The target is an OmpA family protein from Hyphomicrobiales.

Target sequence: MRQWLYCLAVLGLFSVPQVGFAQSAKTAGYSRDDVVNFLIEQADLGQSRAVCMGTKSECAAKTKPKGFDMLLTFDLDSARLSEAAQKNLDIISQALIDGRLKAAKFRVEGHTDARGGDKYNMTLSTERADAVVSYLEKKQVPADRLQAIGFGKSVPRTSNPFDPENRRVELKLSTE

Starting nanobody, numbered sequentially like the target: EVQLVESGGGLVQAGGSLRLSCVASGIISFTDTLAWYRQPPGNERDWVATIRDEIALYADSVKGRFTVSRDNAKNTLYLQMNSLEPEDTATYYCWDRDRQIWGQGTLVTVSS

In silico complex, binder last:
């Protein structure tokens, strides 16, 4: 009986502090700071485009703007935001009100893969972008800083237009 | 100050062909994602074709008849239009997605 008691006491000691150094915040796949730093980098690339001293090709490569994939999930054939999507949008909303971004405007760009008709996909992607903007406005992002745009299947991210990775909503700095 | 200028529009009979060109001017070349749109008289602007990373995508109504291509050395986007139908009558615009700029358009009229 006594040999097992001090074995249990030893095992119990190392289990107490795991909460303190366990994963602190990465449940959504990105943090507020990840979003802010991405968008600041995109803003800096826009500035570099204005002062680029290279060839046409070199300047174009340096100034190619990118969108932030919000990693949103939607119900099948729906623009309704899932609970997981809302958790990600809560992080996005906090990033967009950061003081370093207060002069910036953003596009919310909806995309589909190439399955189905082009008109159906345009409508669905637009409705999804609209749902995202509406949610961010409820989270106190000023409406004049947001624009919803649907692209349907017209702008794939990968070399395979049918790739599920093409189903996305991106956040992008507005050029105007 | 980048401007996009379309050319190659005109009057053509049904079943004919046209090739449209779009040239970017200024010190900045095209970005990776370029598209053609068209606006039929009295209607909204409709997507026609996109080219990105050598991938071409087409609207259902033009698939198999139209071909989008680009020549980066000439900073030019092309739309080859074959087997034209009266429903293809529209002002055709090129679009640079990442800069969100449009050309001024070129009119294509397809007579029956």
């Amino acid at each position: 009986m006594r040999q097992w008691l001090y074995c249990l006491a030893v095992l119990g000691l190392f289990s107490v502090p795991q909460v303190g150094f366990a994963q602190s915040a990465k449940t959504a796949g990105y943090s507020r700071d990840d979003v802010v730093n991405f968008l600041i980098e995109q803003a800096d690339l826009g500035q570099s485009r204005a002062v680029c001293m290279g060839t046409k090709s070199e300047c174009a490569a340096k100034t190619k703007p990118k969108g932030f994939d919000m990693l949103l999930t939607f119900d099948l054939d729906s623009a309704r935001l899932s609970e997981a999507a809302q958790k990600n949008l809560d992080i996005i909303s906090q990033a967009l009100i950061d003081g370093r971004l207060k002069a910036a405007k953003f596009r919310v760009e909806g995309h589909t893969d190439a399955r189905g008709g082009d008109k159906y996909n345009m409508t669905l992607s637009t409705e999804r972008a609209d749902a995202v903007v509406s949610y961010l406005e409820k989270k106190q992002v000023p409406a004049d800083r947001l624009q919803a745009i649907g692209f349907g299947k017209s702008v794939p991210r990968t070399s395979n237009p049918f790739d599920p990775e093409n189903r996305r909503v991106e956040l992008k700095l507005s050029t105007e | 100050e980048v401007q996009l200028v379309e050319s190659g529009g005109g009057l053509v009979q049904a079943g004919g062909s046209l090739r449209l060109s779009c040239v970017a001017s200024g010190i900045i070349s095209f970005t990776d994602t370029l598209a053609w749109y068209r606006q039929p008289p009295g209607n909204e602007r409709d997507w026609v074709a996109t080219i990105r990373d050598e991938i071409a995508l087409y609207a259902d109504s033009v698939k198999g008849r139209f071909t989008v291509s680009r020549d980066n050395a000439k900073n030019t986007l092309y739309l080859q239009m074959n087997s034209l139908e009266p429903e293809d009558t529209a002002t055709y615009y090129c679009w640079d997605r990442d800069r969100q700029i449009w050309g001024q358009g070129t009119l294509v009229t397809v007579s029956s």

Every structure and change in binding described here comes from a computational assessment of predicted interfaces, not from measurement.

What does Q100R, in the nanobody's CDR3, do to the starting design?

Prediction: The modelled interaction gets weaker. Gln100 lies against the target's Arg107 and hydrogen-bonds to its Thr175. The variant has no reliable pose, but a second positive charge beside Arg107 would plausibly be repelled. Gln100 stays.

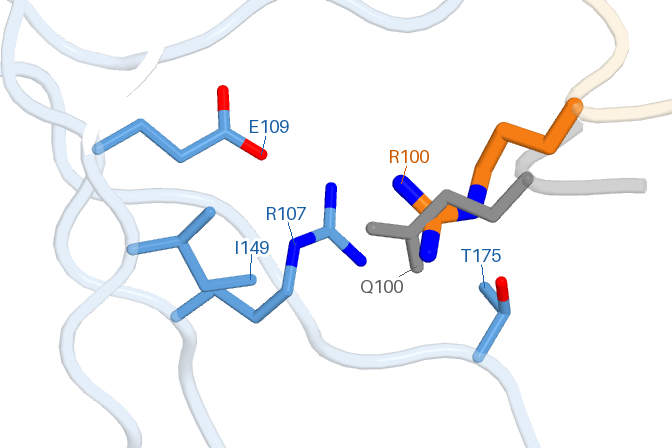
Q100R near the target's Arg107, Glu109 and Thr175, with the old side chain gray, the new one orange and target residues blue. These views use one predicted model apiece and draw its polar contacts as dashes; the text goes by what most predictions agree on, which may be fewer bonds.

How does the starting design respond to I55M and L57H together in CDR2?

Prediction: The pair is predicted to be harmful and is dropped. Ile55 rests on the target's Ser159 and Pro161, and Leu57 on its Lys153. Methionine is more flexible and histidine more polar, so either might loosen this packing. The variant's placement is uncertain, and neither substitution can be singled out.

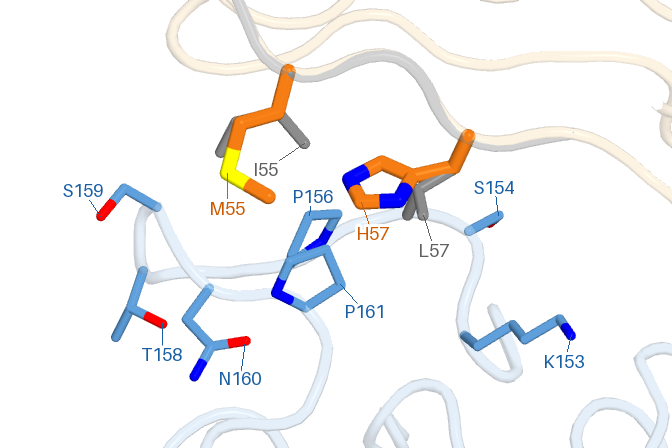
I55M and L57H beside the target's Lys153, Pro156, Ser159 and Pro161.

What happens with R52I, also in CDR2?

Prediction: Predicted affinity falls. Arg52 packs against the target's Pro156 and Arg157 and hydrogen-bonds to the backbone of both. Isoleucine's side chain cannot donate such bonds, which may be why the variant finds no convincing pose. The starting design remains the best so far.

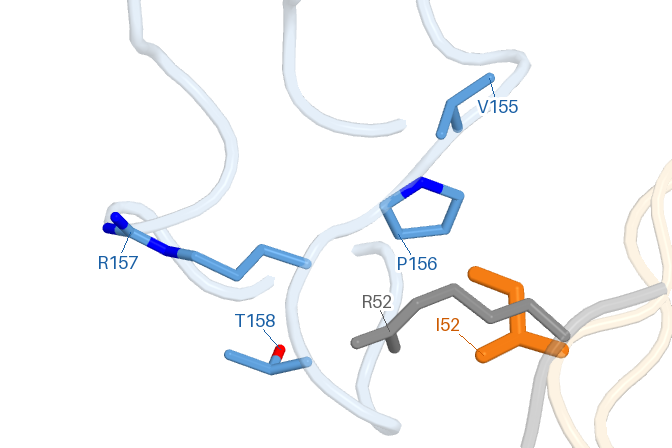
R52I next to the target's Pro156, Arg157 and Thr158.

What follows from combining I28V in CDR1 with W95R in CDR3?

Prediction: The modelled interface deteriorates, and the variant is set aside. Ile28 only grazes the target's Lys56, whereas Trp95 packs against its Phe151. Replacing that aromatic partner with a charged one is the likelier cause, though the substitutions are not tested separately and the new pose is unreliable.

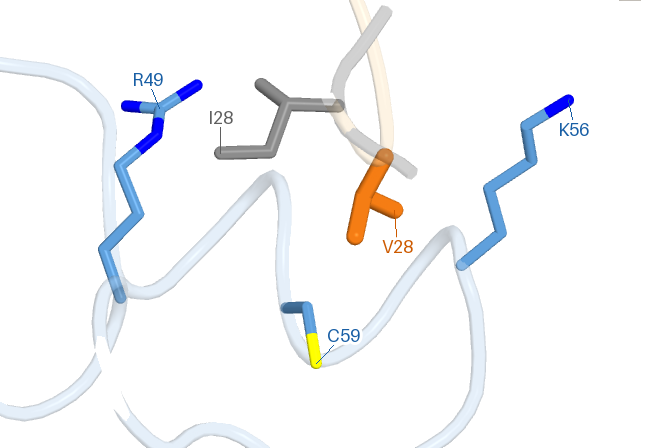
I28V near the target's Arg49, Lys56 and Cys59.

How does S29Y in CDR1 fare alongside W95F in CDR3?

Prediction: This combination lowers predicted affinity and is not kept. Ser29 makes only glancing contact with the target's Lys56 and Ala60. Phenylalanine at 95 preserves an aromatic ring but offers the target's Phe151 less surface than tryptophan. That could explain the loss, but with no dependable pose, the bulkier Tyr29 cannot be excluded.

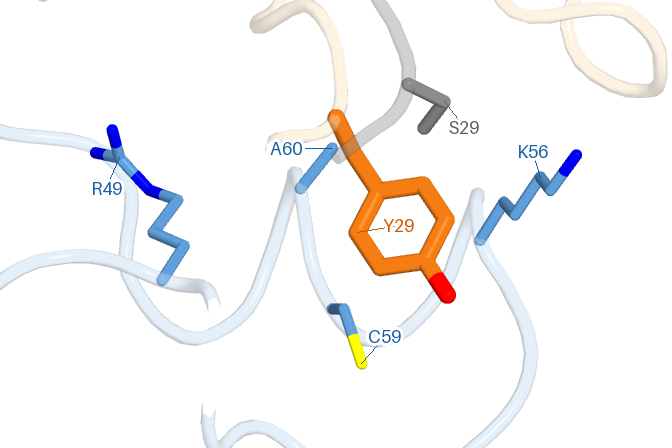
S29Y beside the target's Lys56, Cys59 and Ala60.

What is the effect of R52K in CDR2?

Prediction: The modelled interaction gets stronger. Arg52's hydrogen bonds to the target backbone at Pro156 and Arg157 give way to Lys52 packing on Pro156 and Thr158, while the nanobody's Gln100 stops packing on target Arg107. These contacts do not readily explain the gain, although lysine, unlike isoleucine, retains a positive, hydrogen-donating tip that may suit this loop. The variant becomes the best design so far.

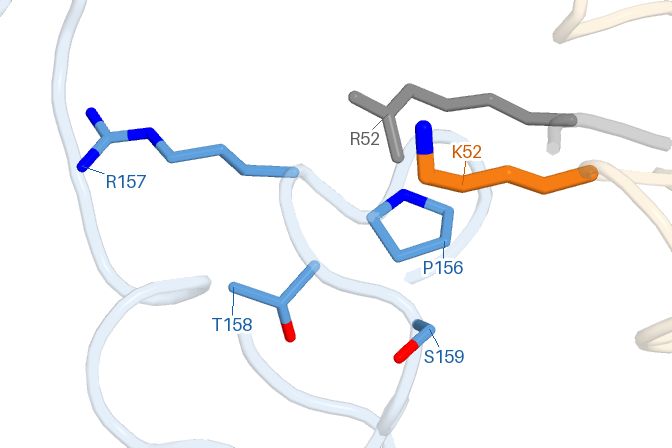
R52K with the target's Pro156, Arg157, Thr158 and Ser159.

With Lys52 in place, what does T50I in CDR2 do?

Prediction: Predicted affinity falls sharply. Thr50 sits against the target's Ser154 and hydrogen-bonds to its backbone. Isoleucine is similarly branched, but larger and without a hydroxyl. The variant cannot be placed with confidence, suggesting that the hydrogen bond, the close fit or both matter. Thr50 is retained.

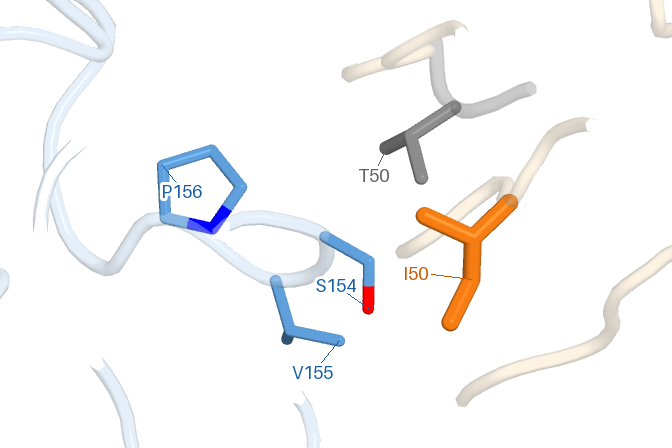
T50I beside the target's Ser154, Val155 and Pro156.

What comes of pairing T50H in CDR2 with Q100K in CDR3?

Prediction: The modelled interface deteriorates severely, so neither is adopted. In the best design so far, Thr50 bonds to the target's Ser154, while Gln100 hydrogen-bonds to target Arg107 and touches Thr175. No clear pose emerges for the variant. Histidine may crowd Ser154 and lysine may repel Arg107, but their shares cannot be separated.

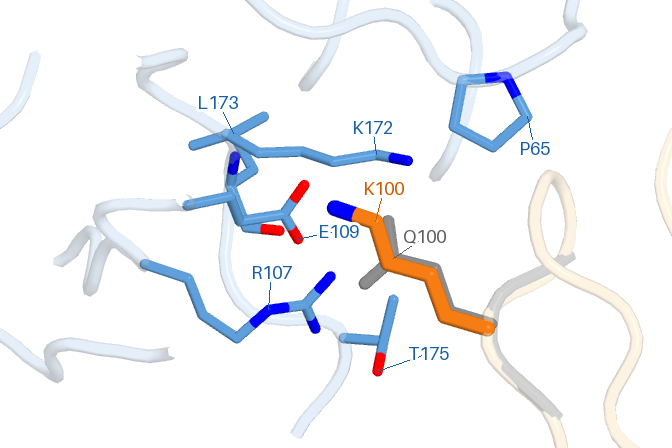
Q100K among the target's Arg107, Glu109, Lys172 and Thr175.

How do K52W and L57I affect CDR2's contact with the target?

Prediction: Together they are predicted to be very harmful. Lys52 lies on the target's Pro156 and Thr158, and Leu57 now rests on its Pro156 and Pro161. Tryptophan swaps a slender, charged chain for a bulky ring, and isoleucine moves a branch nearer the backbone. Either could disturb the fit around Pro156, though the pose is too uncertain to tell. Both are discarded.

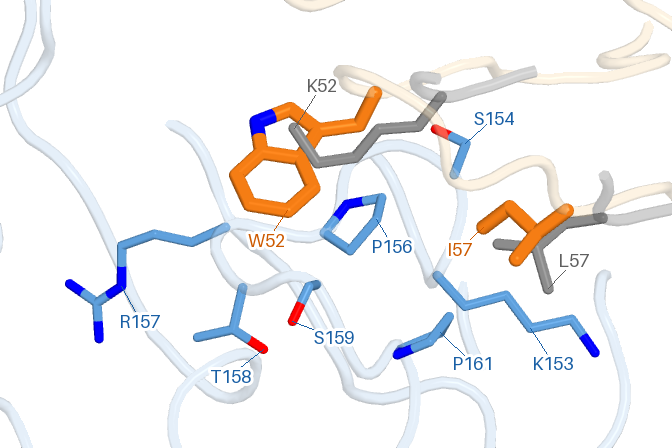
K52W and L57I around the target's Pro156, Thr158 and Pro161.

What if CDR2 takes T50K and A59V?

Prediction: The modelled interaction gets much weaker, and the variant is rejected. Ala59 only brushes the target's Asp118, while Thr50 makes the close hydrogen bond to its Ser154. Lysine can donate hydrogen bonds but is probably too long to reproduce this one. Without a trustworthy pose or separate variants, Val59 may also contribute.

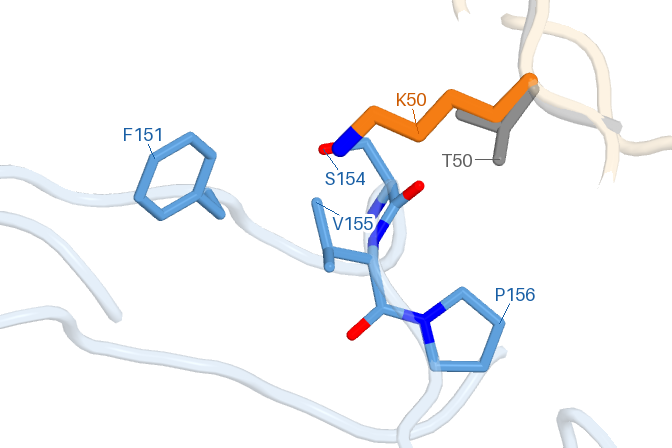
T50K near the target's Phe151, Ser154, Val155 and Pro156.

What do S29F in CDR1 and D53G in CDR2 do together?

Prediction: The modelled interface improves. Ser29 has no persistent target contact in the best design so far, whereas Phe29 packs on Ser57 and Ala60 in a target helix. Position 53 has no stable contact as either aspartate or glycine. The new packing is a plausible source of the gain, but glycine could also help by changing the loop's shape. The earlier loss with a similar ring, Tyr29, came with W95F and so need not conflict. Both substitutions are carried forward.

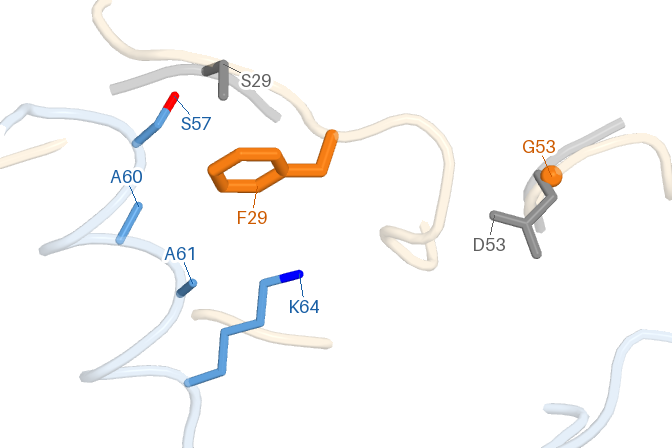
S29F and D53G, with the target's Ser57, Ala60, Ala61 and Lys64.

On this background, what is the result of K52E in CDR2?

Prediction: There is a large fall in predicted affinity. Lys52 here hydrogen-bonds to the backbone of the target's Pro156. Glutamate reverses the charge and cannot donate to a backbone carbonyl, a likely reason the variant lacks a credible pose. Lysine stays.

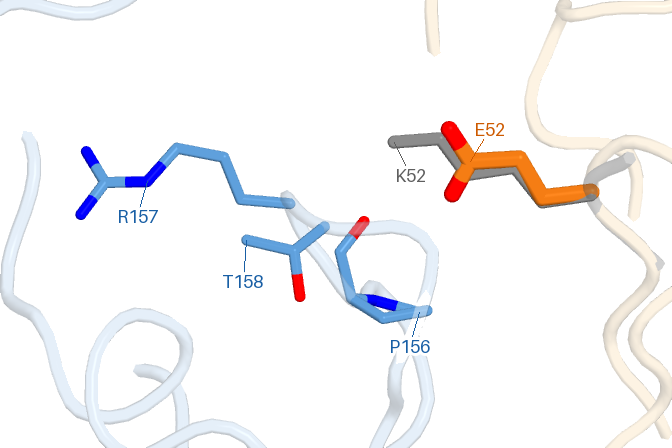
K52E beside the target's Pro156, Arg157 and Thr158.

How does the design respond to Y58F in CDR2?

Prediction: The substitution is predicted to be harmless, with no real benefit. Tyr58 and Phe58 each just skim the target's Lys153, so the hydroxyl appears to add little. The best design so far keeps Tyr58.

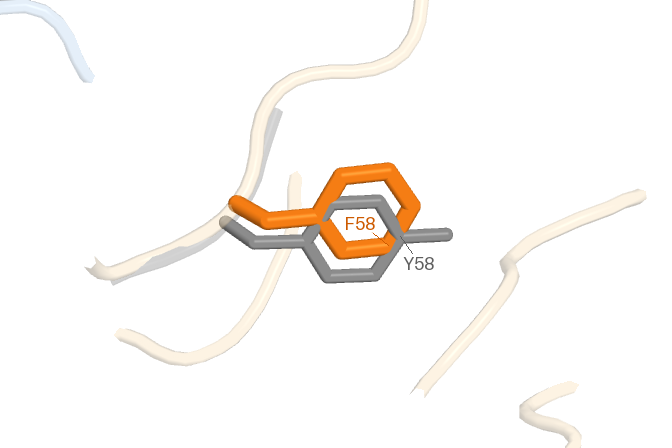
Y58F, with no target residue close enough to be drawn.

What does R97Y do in CDR3?

Prediction: Predicted affinity rises greatly. Arg97 forms salt bridges with the target's Glu109 and Glu170 and packs on its Val155, but also sits near its positively charged Arg107, Arg168 and Lys172. Tyr97 hydrogen-bonds to Glu109 and Lys172 and packs against Glu109, Phe151 and Val155. Elsewhere in the nanobody, Thr33 gains contact with Val155 as Trp95 loses it.

Tyrosine probably suits this mixed patch because its hydroxyl can bond to partners of either charge, while its ring covers nonpolar surface without being repelled. Salt bridges are evidently not always the best option amid like charges. This variant is now the best design so far.

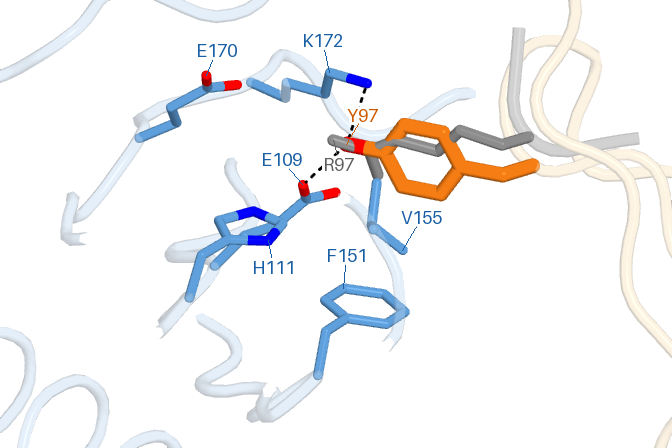
R97Y among the target's Glu109, Phe151, Val155, Glu170 and Lys172.

With Tyr97 included, how do T50Q and I55D in CDR2 fare?

Prediction: The modelled interface deteriorates greatly, and the pair is dropped. Thr50 still bonds to the target's Ser154, and Ile55 still covers its Ser159 and Pro161. Glutamine may be too long for the first role and aspartate too polar for the second. The variant's pose is unresolved, as is each substitution's part in the loss.

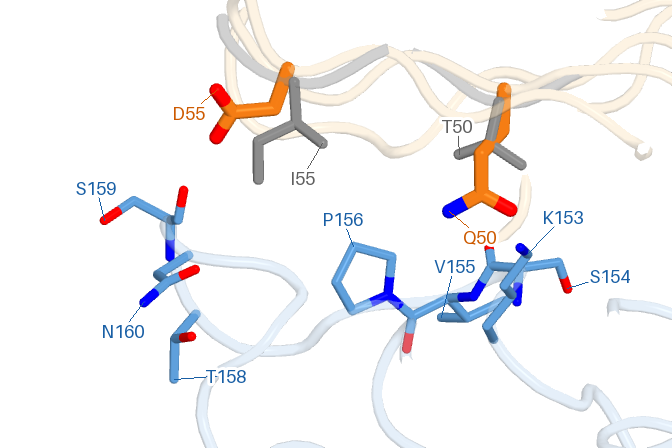
T50Q and I55D near the target's Ser154, Pro156, Ser159 and Asn160.

What is the consequence of Y58V in CDR2?

Prediction: The modelled interaction is essentially unchanged. Tyr58's faint contact with the target's Lys153 disappears with valine. Together with Y58F, this suggests that the interface needs neither the hydroxyl nor the ring. With nothing gained, Tyr58 remains.

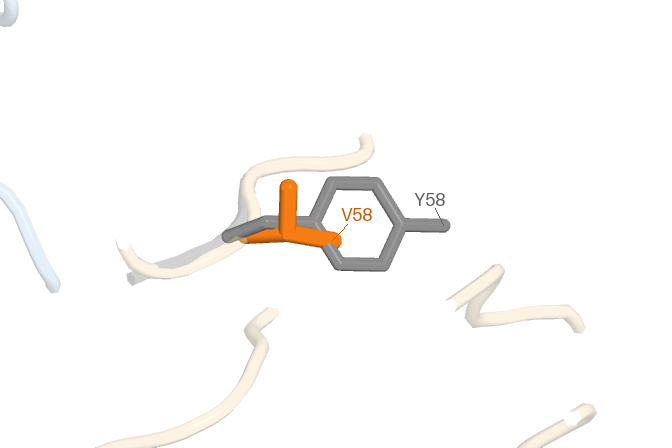
Y58V, with no target residue near enough to appear.

What happens when CDR3 takes R99N?

Prediction: Predicted affinity holds about level. Arg99 grazes the target's Ala60, and Asn99 grazes its Arg49 instead. The nanobody's Ile27 and Phe29 gain packing on target Ala60 and Lys64 respectively, while Lys52 trades its hydrogen bond to Pro156 for packing. Position 99 seems peripheral, and the substitution is not carried forward.

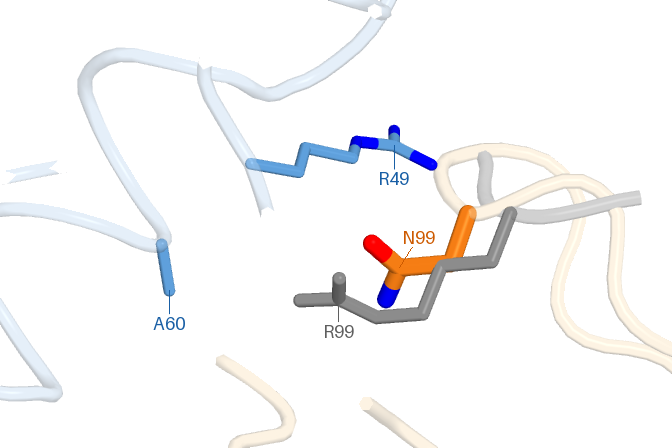
R99N near the target's Arg49 and Ala60.

The best design overall carries S29F, R52K, D53G and R97Y. Its modelled interaction is much stronger than the starting design's, and its interface is predicted with confidence.

Final sequence: EVQLVESGGGLVQAGGSLRLSCVASGIIFFTDTLAWYRQPPGNERDWVATIKGEIALYADSVKGRFTVSRDNAKNTLYLQMNSLEPEDTATYYCWDYDRQIWGQGTLVTVSS

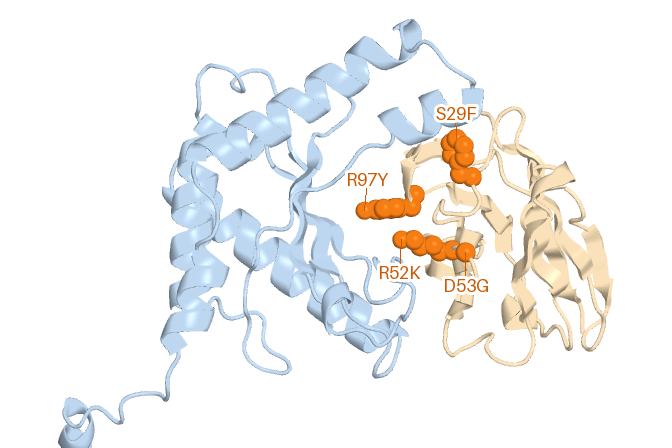
The final complex, with the target pale blue, the nanobody pale orange and side chains that differ from the start as orange spheres.

Along the target loop from Ser154 to Pro161, the predictions favor well-fitted hydrogen-bond donors in CDR2. Position 50 calls for a small hydroxyl-bearing threonine against target Ser154, and every variant replacing it fares much worse. Position 52 does best with lysine, which in the final model bonds to the target backbone at Pro156 and Arg157. Ile55 and Leu57 supply nonpolar packing around the target's prolines, though they are only ever changed alongside other residues.

In CDR3, the predictions favor aromatics: Tyr97 linking the target's Glu109 and Lys172 while covering Phe151 and Val155, and, less certainly, Trp95 against Phe151. In CDR1, Phe29, introduced with Gly53, packs on the target helix at Ser57 and Ala60. The nanobody's Asp32 pairs with target Lys64, and its framework residues Trp47 and Asp60 meet target Asp118, but these contacts go untested. Positions 58 and 99 tolerate the substitutions tried.

The predictions argue against larger side chains at 50, acidic or purely nonpolar ones at 52, and positive charge at 97 or 100, near the target's Arg107 and Lys172.